Substitutions in a three-helix face of a minibinder against an SH3BGRL3-like protein

A tryptophan near the start of the target chain is the most distinctive feature of this site: a broad aromatic surface, with a leucine and a lysine close by and acidic side chains further along. The target is SH3 domain-binding glutamic acid-rich-like protein 3, isoform X2, from Elasmobranchii. The binder is a 93-residue minibinder that meets it mainly through its helices 5 and 6. Every structure and every binding outcome here is computed; none is measured.

Target sequence: MCPLSLSLSPSPHSWLVKSQQSEVTRVMDSKGIKYEMIDIAQNNSLKEEMRTKSGNPNALPPQIFNGEQHCGGYEDFVEAVETSDVRKFLKLD
Starting binder sequence: SNALFQRIVEQIEKDPTLQKLSKEELEEIKRQVKNFLDQQFAKIGEQELIRQAKNDPDAMALFLYRFFKKQIPKMSSQTAVALIDTIVDQLLQ

Predicted complex (target, then binder):
């Protein structure tokens, strides 16, 4: 069972959301980091869960979690990559 | 100002998310849109900018995001999505 999950919408209507999600998955895959994808477009309860767990009622995908812990969204992820703190960001250490 | 800039401003003023911004925030966004277009037109020209957007709209969205995040660091995610999607949509017209 993988503790990491990535909440996303596979066919978003936003160019920006689509691009941010793709960058996160591409980087995670390139680093060999396993995660479960949570398709929030399946129903509103998954979207509301993403927003509740992130502590932000306006949260947009992508959002990254370790179990019930919110790791962050796109900006937090990019910052972690740029500072080589990805494992800390993902709460794997 | 050129026709592309005018079309982008018109769509910004109609956008429900961007309409919630203060006058000062909207004027700064318009300044930075003009700044972006002026830089790209001088560097590669309007036709090449449009060609690049049509070739890879996802890459253009990320390029725009990095530009606007640097110029307007306090810009919210909702504002970024609305603004950048608007610009990409107009480049693809």
């Amino acid at each position: 069972m993988c503790p990491l999950s990535l909440s996303l919408s596979p066919s978003p209507h936003s160019w920006l959301v689509k691009s941010q999600q793709s960058e996160v998955t591409r980087v995670m895959d390139s680093k060999g980091i396993k995660y479960e994808m949570i398709d929030i477009a399946q129903n509103n309860s998954l979207k509301e869960e993403m927003r509740t767990k992130s502590g932000n009622p306006n949260a947009l995908p992508p959002q990254i979690f370790n179990g019930e812990q919110h790791c962050g969204g796109y900006e937090d992820f990019v910052e972690a990559v740029e500072t080589s703190d990805v494992r800390k960001f993902l709460k794997l250490d | 100002s050129n026709a592309l800039f005018q079309r982008i401003v018109e769509q910004i003023e109609k956008d429900p998310t961007l309409q919630k911004l203060s006058k000062e925030e909207l004027e700064e966004i318009k300044r930075q849109v003009k700044n972006f277009l002026d830089q790209q037109f001088a560097k590669i020209g309007e036709q090449e900018l449009i060609r690049q957007a049509k070739n890879d709209p996802d890459a253009m969205a990320l390029f725009l995001y990095r530009f606007f995040k640097k110029q307007i660091p306090k810009m919210s995610s909702q504002t970024a999505v609305a603004l950048i999607d608007t610009i990409v949509d107009q480049l693809l017209q």

The tryptophan is Trp15 of the target. Around it lie the target's Ser14, Leu16, Lys18, Ser19, Gln20 and Glu23, with Asn58, Leu60, Tyr74 and Glu75 completing the site. The starting design is the first lead.

The first mutant carries D58P and L62E, both on helix 5. Once they are introduced, the binder becomes a tighter binder, by prediction. Asp58 forms a salt bridge with the target's Lys18; Pro58 gives that up but rests against Trp15, Lys18 and Ser19. Leu62 touches Ser19, whereas Glu62 sits near the target's Glu23, a like charge. The nonpolar contact of Pro58 with Trp15 may outweigh the lost salt bridge, though the pair is not separated. Both substitutions carry forward.

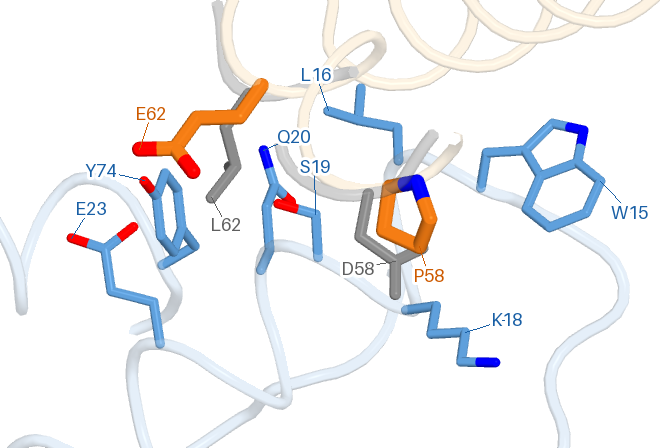
D58P and L62E, with the old side chains gray, the new ones orange, and the target's Trp15, Leu16, Lys18, Ser19, Gln20, Glu23 and Tyr74 blue. Throughout, dashed lines are the polar contacts of just the one model drawn; the discussion ignores those that don't recur across predictions.

The next mutant combines A61V, E62Q and I84T. There is reason to expect that this set makes binding to the target much weaker. Val61 keeps the contacts of Ala61 with Trp15 and Leu16, and Gln62 gains a hydrogen bond to the target's Tyr74. On helix 6, Thr84 loses most of the contact Ile84 makes with Leu16. A smaller, more polar side chain beside a leucine is a plausible part of the cost. The lead stays.

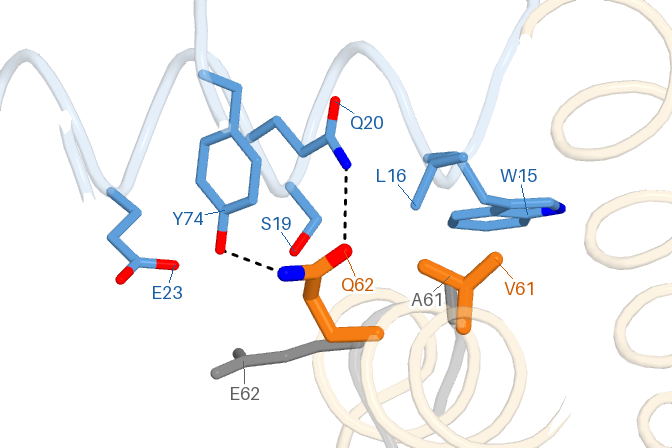
E62Q and A61V, with the target's Trp15, Leu16, Ser19, Gln20, Glu23 and Tyr74.

Another mutant brings P57Y, P58L and Q78S. The entry for this set lists its predicted effect on binding as strongly unfavorable. In the lead, Pro57 and Pro58 both lie against Trp15, and Gln78 touches the target's Asn58. The model finds no reliable placement for the mutant, so its new contacts cannot be read. The bulk of Tyr57 is one possible cause among three. The lead is unchanged.

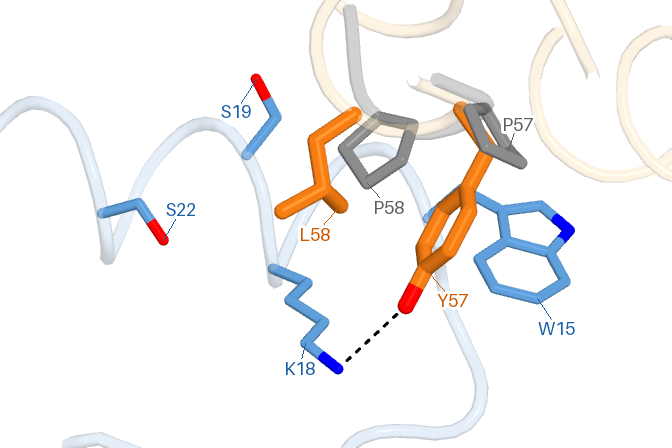
P58L and P57Y, with the target's Trp15, Lys18, Ser19 and Ser22.

The following mutant has E62D, Q78R and V88I. Relative to the current lead, the set is predicted to leave complex formation with the target about unaffected. Asp62 keeps a negative charge near Glu23, and Ile88 keeps Val88's contact with Trp15. Arg78 hydrogen-bonds to the backbone of Asn58 and reaches Leu60, but sits near the target's Arg51. Hydrogen bonds from Asp85 to the Leu16 backbone and from Asp89 to Trp15 disappear. Gains and losses may simply offset. The lead stays.

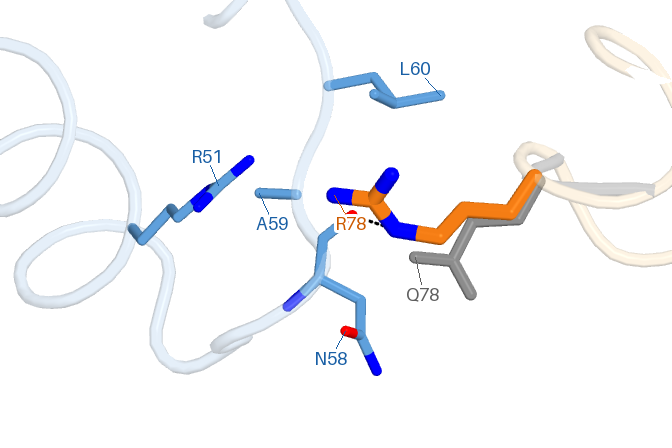
Q78R, with the target's Arg51, Asn58, Ala59 and Leu60.

Y65L, Q78R and L92D come together next. When they are applied, contact with the target should weaken greatly, according to the model. Leu65 still touches Leu16 but loses Tyr65's hydrogen bond to the target's Glu75. Asp92 keeps only a trace of Leu92's contact with Trp15. Q78R also appears in the preceding, neutral mutant, so suspicion falls on the other two; a charged side chain suits the face of a tryptophan poorly. None of the three is kept.

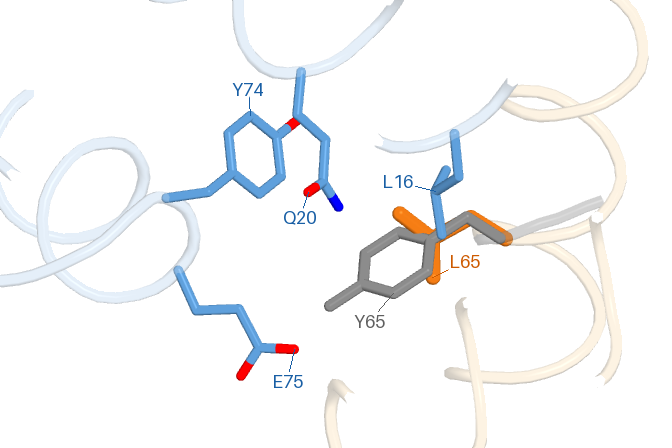
Y65L, with the target's Leu16, Gln20, Tyr74 and Glu75.

A further mutant carries P57F, A80T and I84V. Once they are introduced, the binder becomes a much weaker binder, by prediction. Pro57 touches Trp15 in the lead, Ala80 just reaches Leu16, and Ile84 rests against Leu16. The mutant has no dependable modelled position on the target, so the contacts do not show which change matters. Phe57 is much larger than proline and may crowd the site. The lead remains.

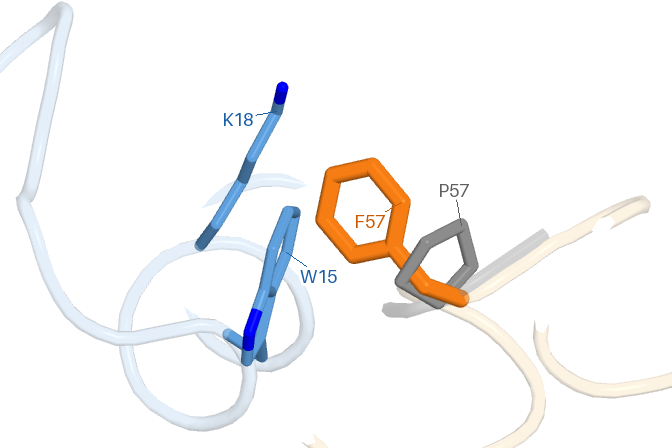
P57F, laid onto the earlier design's pose, with the target's Trp15 and Lys18.

Larger aromatics enter at three positions with A61Y, I84Y and V88F. There is reason to expect that they make binding to the target much weaker. Ala61 touches Trp15 and Leu16, Ile84 touches Leu16, and Val88 touches Trp15. Again the model cannot settle the binder on the site. Too much added bulk is a reasonable inference, but not one that can be assigned to a single position. The lead holds.

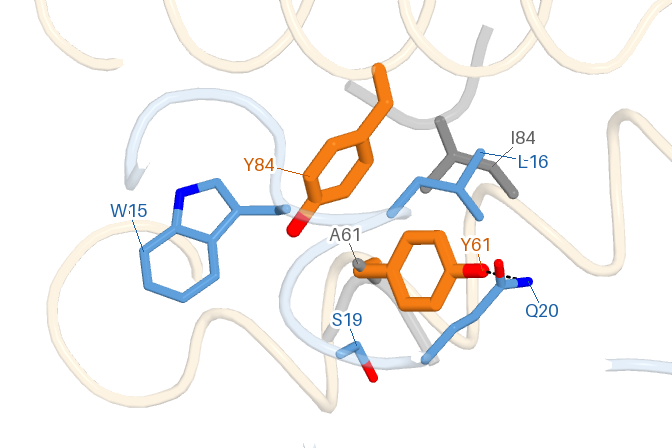
A61Y and I84Y, with the target's Trp15, Leu16, Ser19 and Gln20.

P57A and S77D form a smaller set. The entry for the pair lists its predicted effect on binding as null, or close to it. Ala57 keeps the contact with Trp15, and Asp77 keeps the marginal contact of Ser77 with Leu60. Glu62 gains a hydrogen bond to Tyr74. Position 57 seems to accept a small nonpolar residue in place of proline. Neither substitution is carried forward.

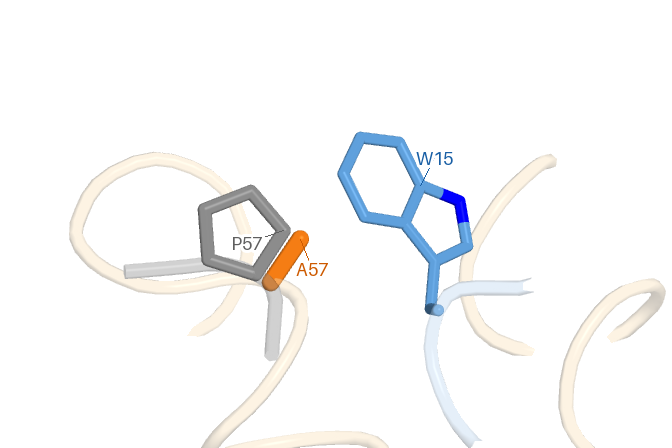
P57A, with the target's Trp15.

The next set is P58L, S77A and I84V. Relative to the current lead, it is predicted to leave complex formation with the target nearly unaffected. Leu58 touches Trp15, Lys18 and Ser19 as Pro58 does, and its backbone hydrogen-bonds to Ser19. Val84 keeps the contact with Leu16, and Ala77 still only grazes Leu60. The nonpolar character at 58 and 84 is preserved, which fits the small change. The lead stays.

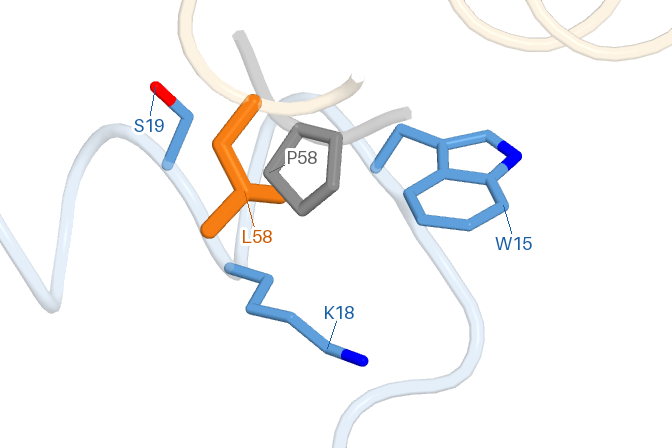
P58L, with the target's Trp15, Lys18 and Ser19.

Y65F, S77Q and V81A are combined next. When they are applied, contact with the target should strengthen, according to the model. Phe65 loses the hydrogen bond to Glu75 but lies against Leu16, Tyr74 and Glu75. Gln77 hydrogen-bonds to the target's Gln20 and Glu75, where Ser77 only grazes Leu60. Ala81 gives up most of Val81's contact with Leu60. The polar reach of Gln77 is a likely contributor, though the three are not separated. All three carry forward.

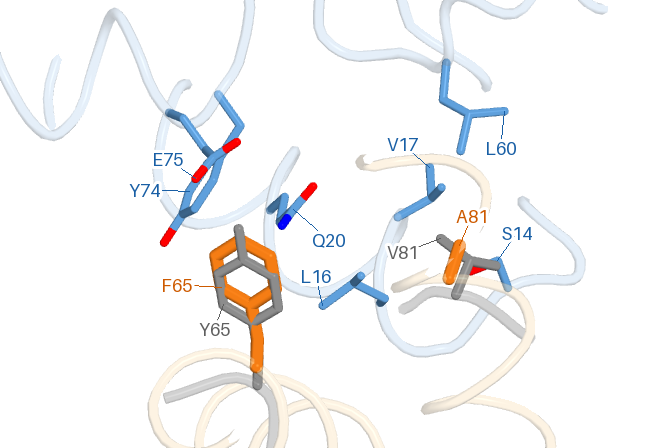
Y65F and V81A, with the target's Ser14, Leu16, Val17, Gln20, Leu60, Tyr74 and Glu75.

On this new lead, a mutant carries F65V and Q78L. Once they are introduced, the binder becomes a much weaker binder, by prediction. Val65 keeps Leu16 but loses Tyr74 and Glu75. Leu78 touches Asn58 and adds Leu60, yet Gln77 loses its contacts with Gln20 and Glu75. Valine is smaller than phenylalanine and not aromatic, which may leave this edge poorly covered. The lead stays.

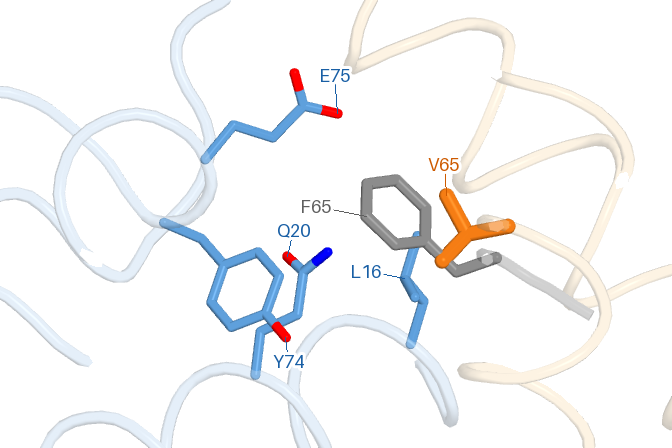
F65V, with the target's Leu16, Gln20, Tyr74 and Glu75.

Another set is A61M, E62K and A80L. There is reason to expect that it makes binding to the target much weaker. Lys62 forms a salt bridge with Glu23, and Met61 touches Trp15, Leu16 and Ser19. But Pro57 loses Trp15, and Pro58 loses both Trp15 and Lys18. The new salt bridge evidently does not compensate in the model; the larger side chains at 61 and 80 may disturb the fit. The lead is unchanged.

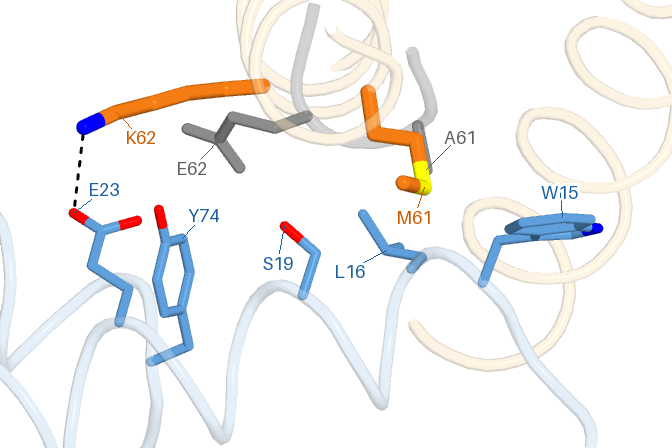
A61M and E62K, with the target's Trp15, Leu16, Ser19, Glu23 and Tyr74.

P58D and V88I follow. The entry for the pair lists its predicted effect on binding as strongly unfavorable. Asp58 touches Lys18 and keeps a backbone hydrogen bond to Ser19, but loses Trp15. Ile88 still touches Trp15, and V88I also occurs in an earlier neutral mutant, so P58D is the likelier cause. A charged side chain is a poor partner for the tryptophan surface. The lead keeps Pro58.

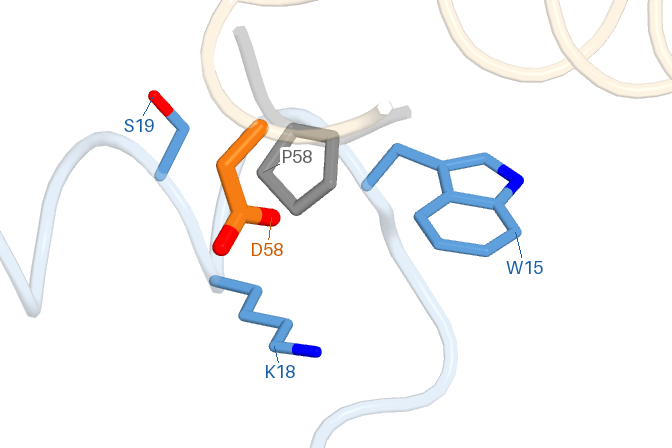
P58D, with the target's Trp15, Lys18 and Ser19.

The next mutant has F65M, Q78V and D89L. Relative to the current lead, it is predicted to strongly disfavor complex formation with the target. Met65 touches only Leu16, losing Tyr74 and Glu75. Val78 touches Asn58 and Leu60, while Leu89 swaps Asp89's hydrogen bond to Trp15 for nonpolar contact. The loss of the aromatic ring at 65 may contribute, but the three remain entangled. The lead stays.

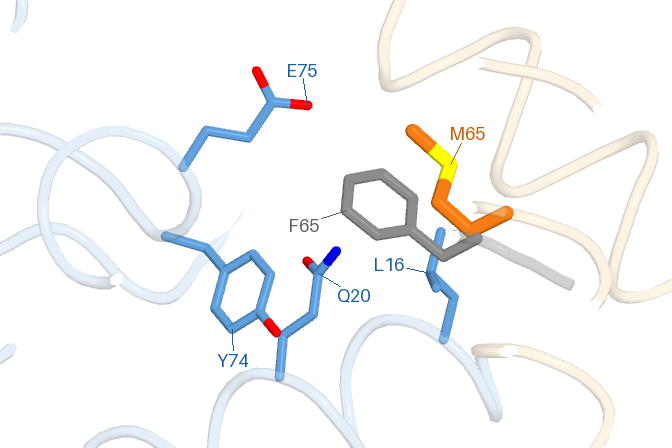
F65M, with the target's Leu16, Gln20, Tyr74 and Glu75.

Q39E, E62H and M75L come next. When they are applied, contact with the target should strengthen, according to the model. Position 39, on helix 3, has no steady contact before or after. His62 lies at the margin of Ser19, Glu23 and Tyr74, and Leu75, in a loop, just reaches the target's Glu75. Removing the negative charge near Glu23 may help, but these faint contacts explain little. All three carry forward.

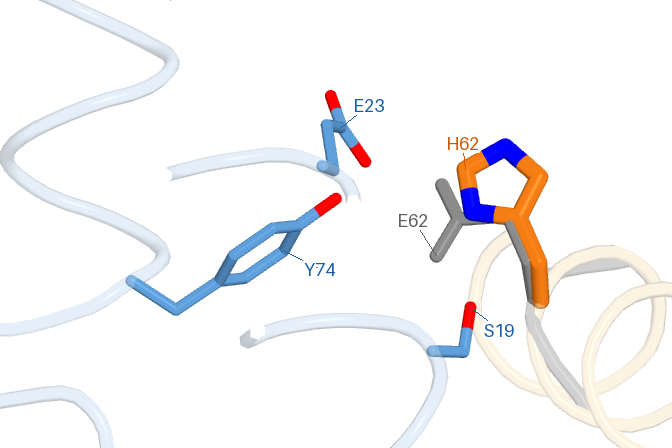
E62H, with the target's Ser19, Glu23 and Tyr74.

On the updated lead, a mutant carries P57I, F65V and D89N. Once they are introduced, the binder becomes a much weaker binder, by prediction. In the lead, Pro57 touches Trp15, Phe65 touches Leu16, Tyr74 and Glu75, and Asp89 hydrogen-bonds to Trp15. No trustworthy placement emerges for the mutant, so the contacts cannot apportion the loss. The lead stays.

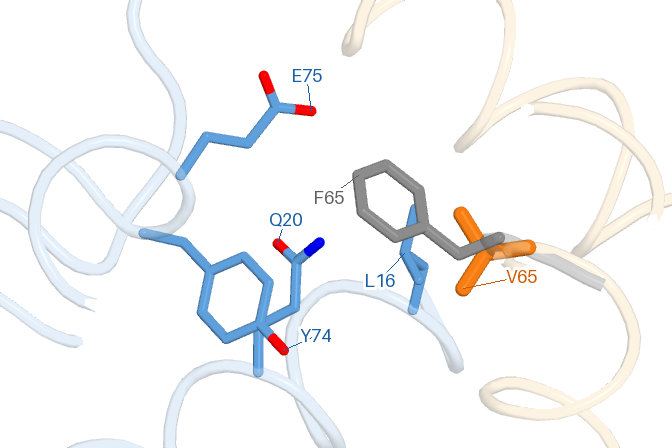
F65V, with the target's Leu16, Gln20, Tyr74 and Glu75.

P58E, F65Y and Q77S are tested together. There is reason to expect that they make binding to the target weaker, though less severely than many sets here. Glu58 gains a salt bridge with Lys18 but loses Trp15. Tyr65 keeps Phe65's contacts and adds a hydrogen bond to Glu75. Ser77 loses Gln20 and Glu75, and Lys69's salt bridge with Glu75 goes too. Losing nonpolar contact at 58 and polar reach at 77 may both count. The lead is unchanged.

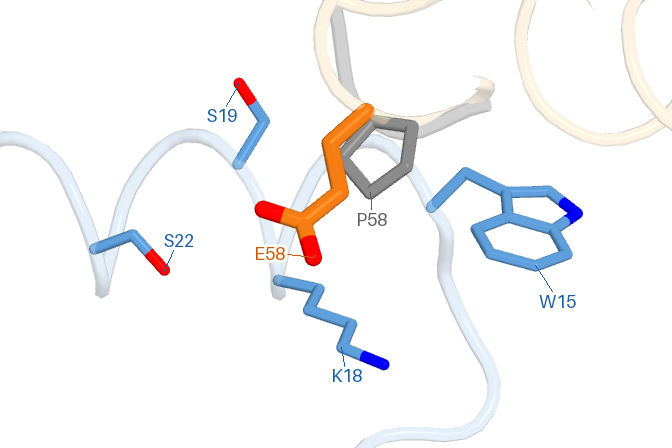
P58E, with the target's Trp15, Lys18, Ser19 and Ser22.

The next set is A61M, A80Y and A81Q. The entry for it lists its predicted effect on binding as strongly unfavorable. All three alanines sit near Leu16 in the lead, and Ala61 also touches Trp15. The model gives no reliable position for the mutant. Three larger side chains in place of alanine may not fit, though none can be singled out. The lead stays.

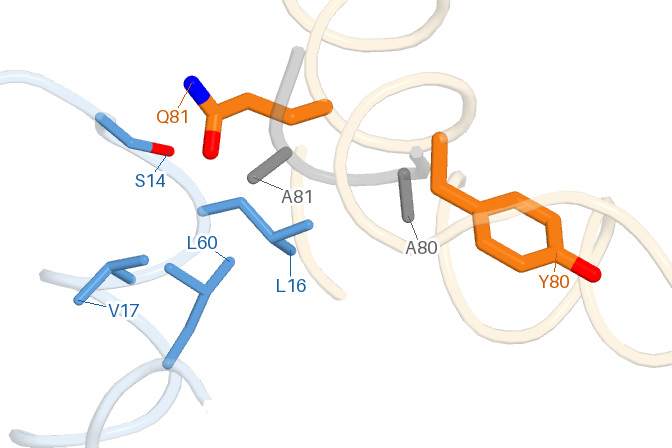
A81Q and A80Y, with the target's Ser14, Leu16, Val17 and Leu60.

The last mutant carries P58G, F65M and A80I. Relative to the current lead, it is predicted to strongly disfavor complex formation with the target. Gly58 retains only slight contact with Trp15 and Ser19, and Met65 touches Leu16 alone. His62 gains a hydrogen bond to Ser19, while Gln77 loses its hydrogen bond to Gln20. Glycine has no side chain to cover Trp15, a probable part of the loss. The lead remains.

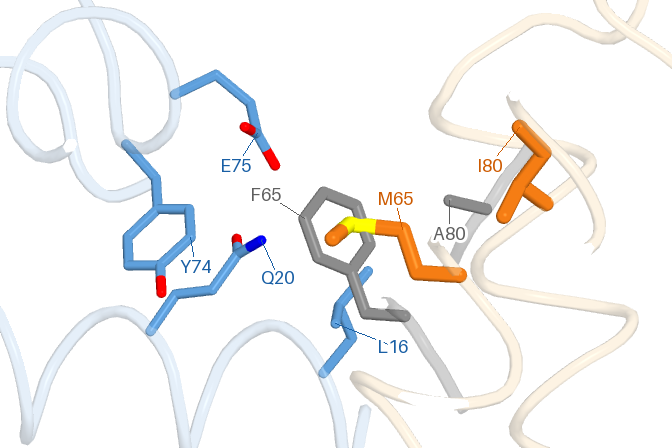
F65M and A80I, with the target's Leu16, Gln20, Tyr74 and Glu75.

The overall best is therefore the lead set by Q39E, E62H and M75L, on top of the earlier gains. It is predicted to bind far better than the starting design.

Final binder sequence: SNALFQRIVEQIEKDPTLQKLSKEELEEIKRQVKNFLDEQFAKIGEQELIRQAKNDPPAMAHFLFRFFKKQIPKLSQQTAAALIDTIVDQLLQ

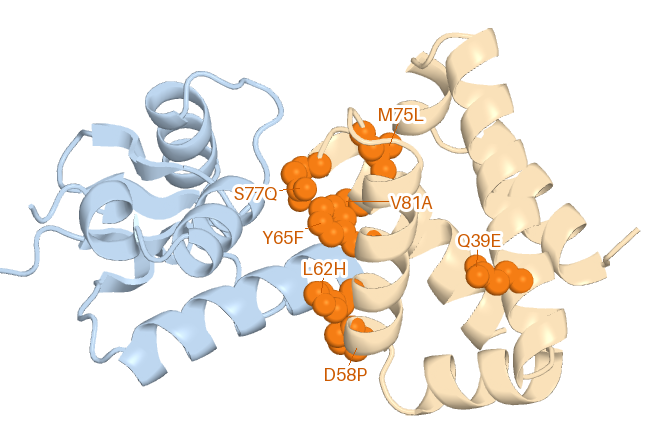
The whole final complex, with the target pale blue, the binder pale orange, and the side chains that differ from the start shown as orange spheres.

The predictions favor a binder that covers the target's Trp15 with compact, nonpolar side chains. Position 57 takes proline or alanine; tyrosine, phenylalanine and isoleucine appear only in sets that fail badly. Position 58 takes proline or leucine, while aspartate, glutamate and glycine all accompany losses. Valine or isoleucine serves at 88, and leucine at 92. Beside Leu16, isoleucine or valine suits 84, and alanine is the safest choice at 61, 80 and 81, since every larger replacement tried at 61 and 80, and glutamine at 81, falls in a much weaker set.

Toward Tyr74 and Glu75, phenylalanine is favored at 65; leucine, valine and methionine all come with large losses, and tyrosine remains unresolved. Glutamine at 77 offers polar contact with Gln20 and Glu75. Glutamine at 78 is sound and arginine seems tolerated. Asp85 and Lys69, never varied, supply hydrogen bonds and a salt bridge, and Asp89 is best kept. Histidine at 62 is in the best design, but its own share is unproven. What to avoid is charge against Trp15, bulk where alanine sits, and reliance on one new salt bridge to repay lost nonpolar contact. Most substitutions were made in groups, so these lessons are leanings, not isolated effects.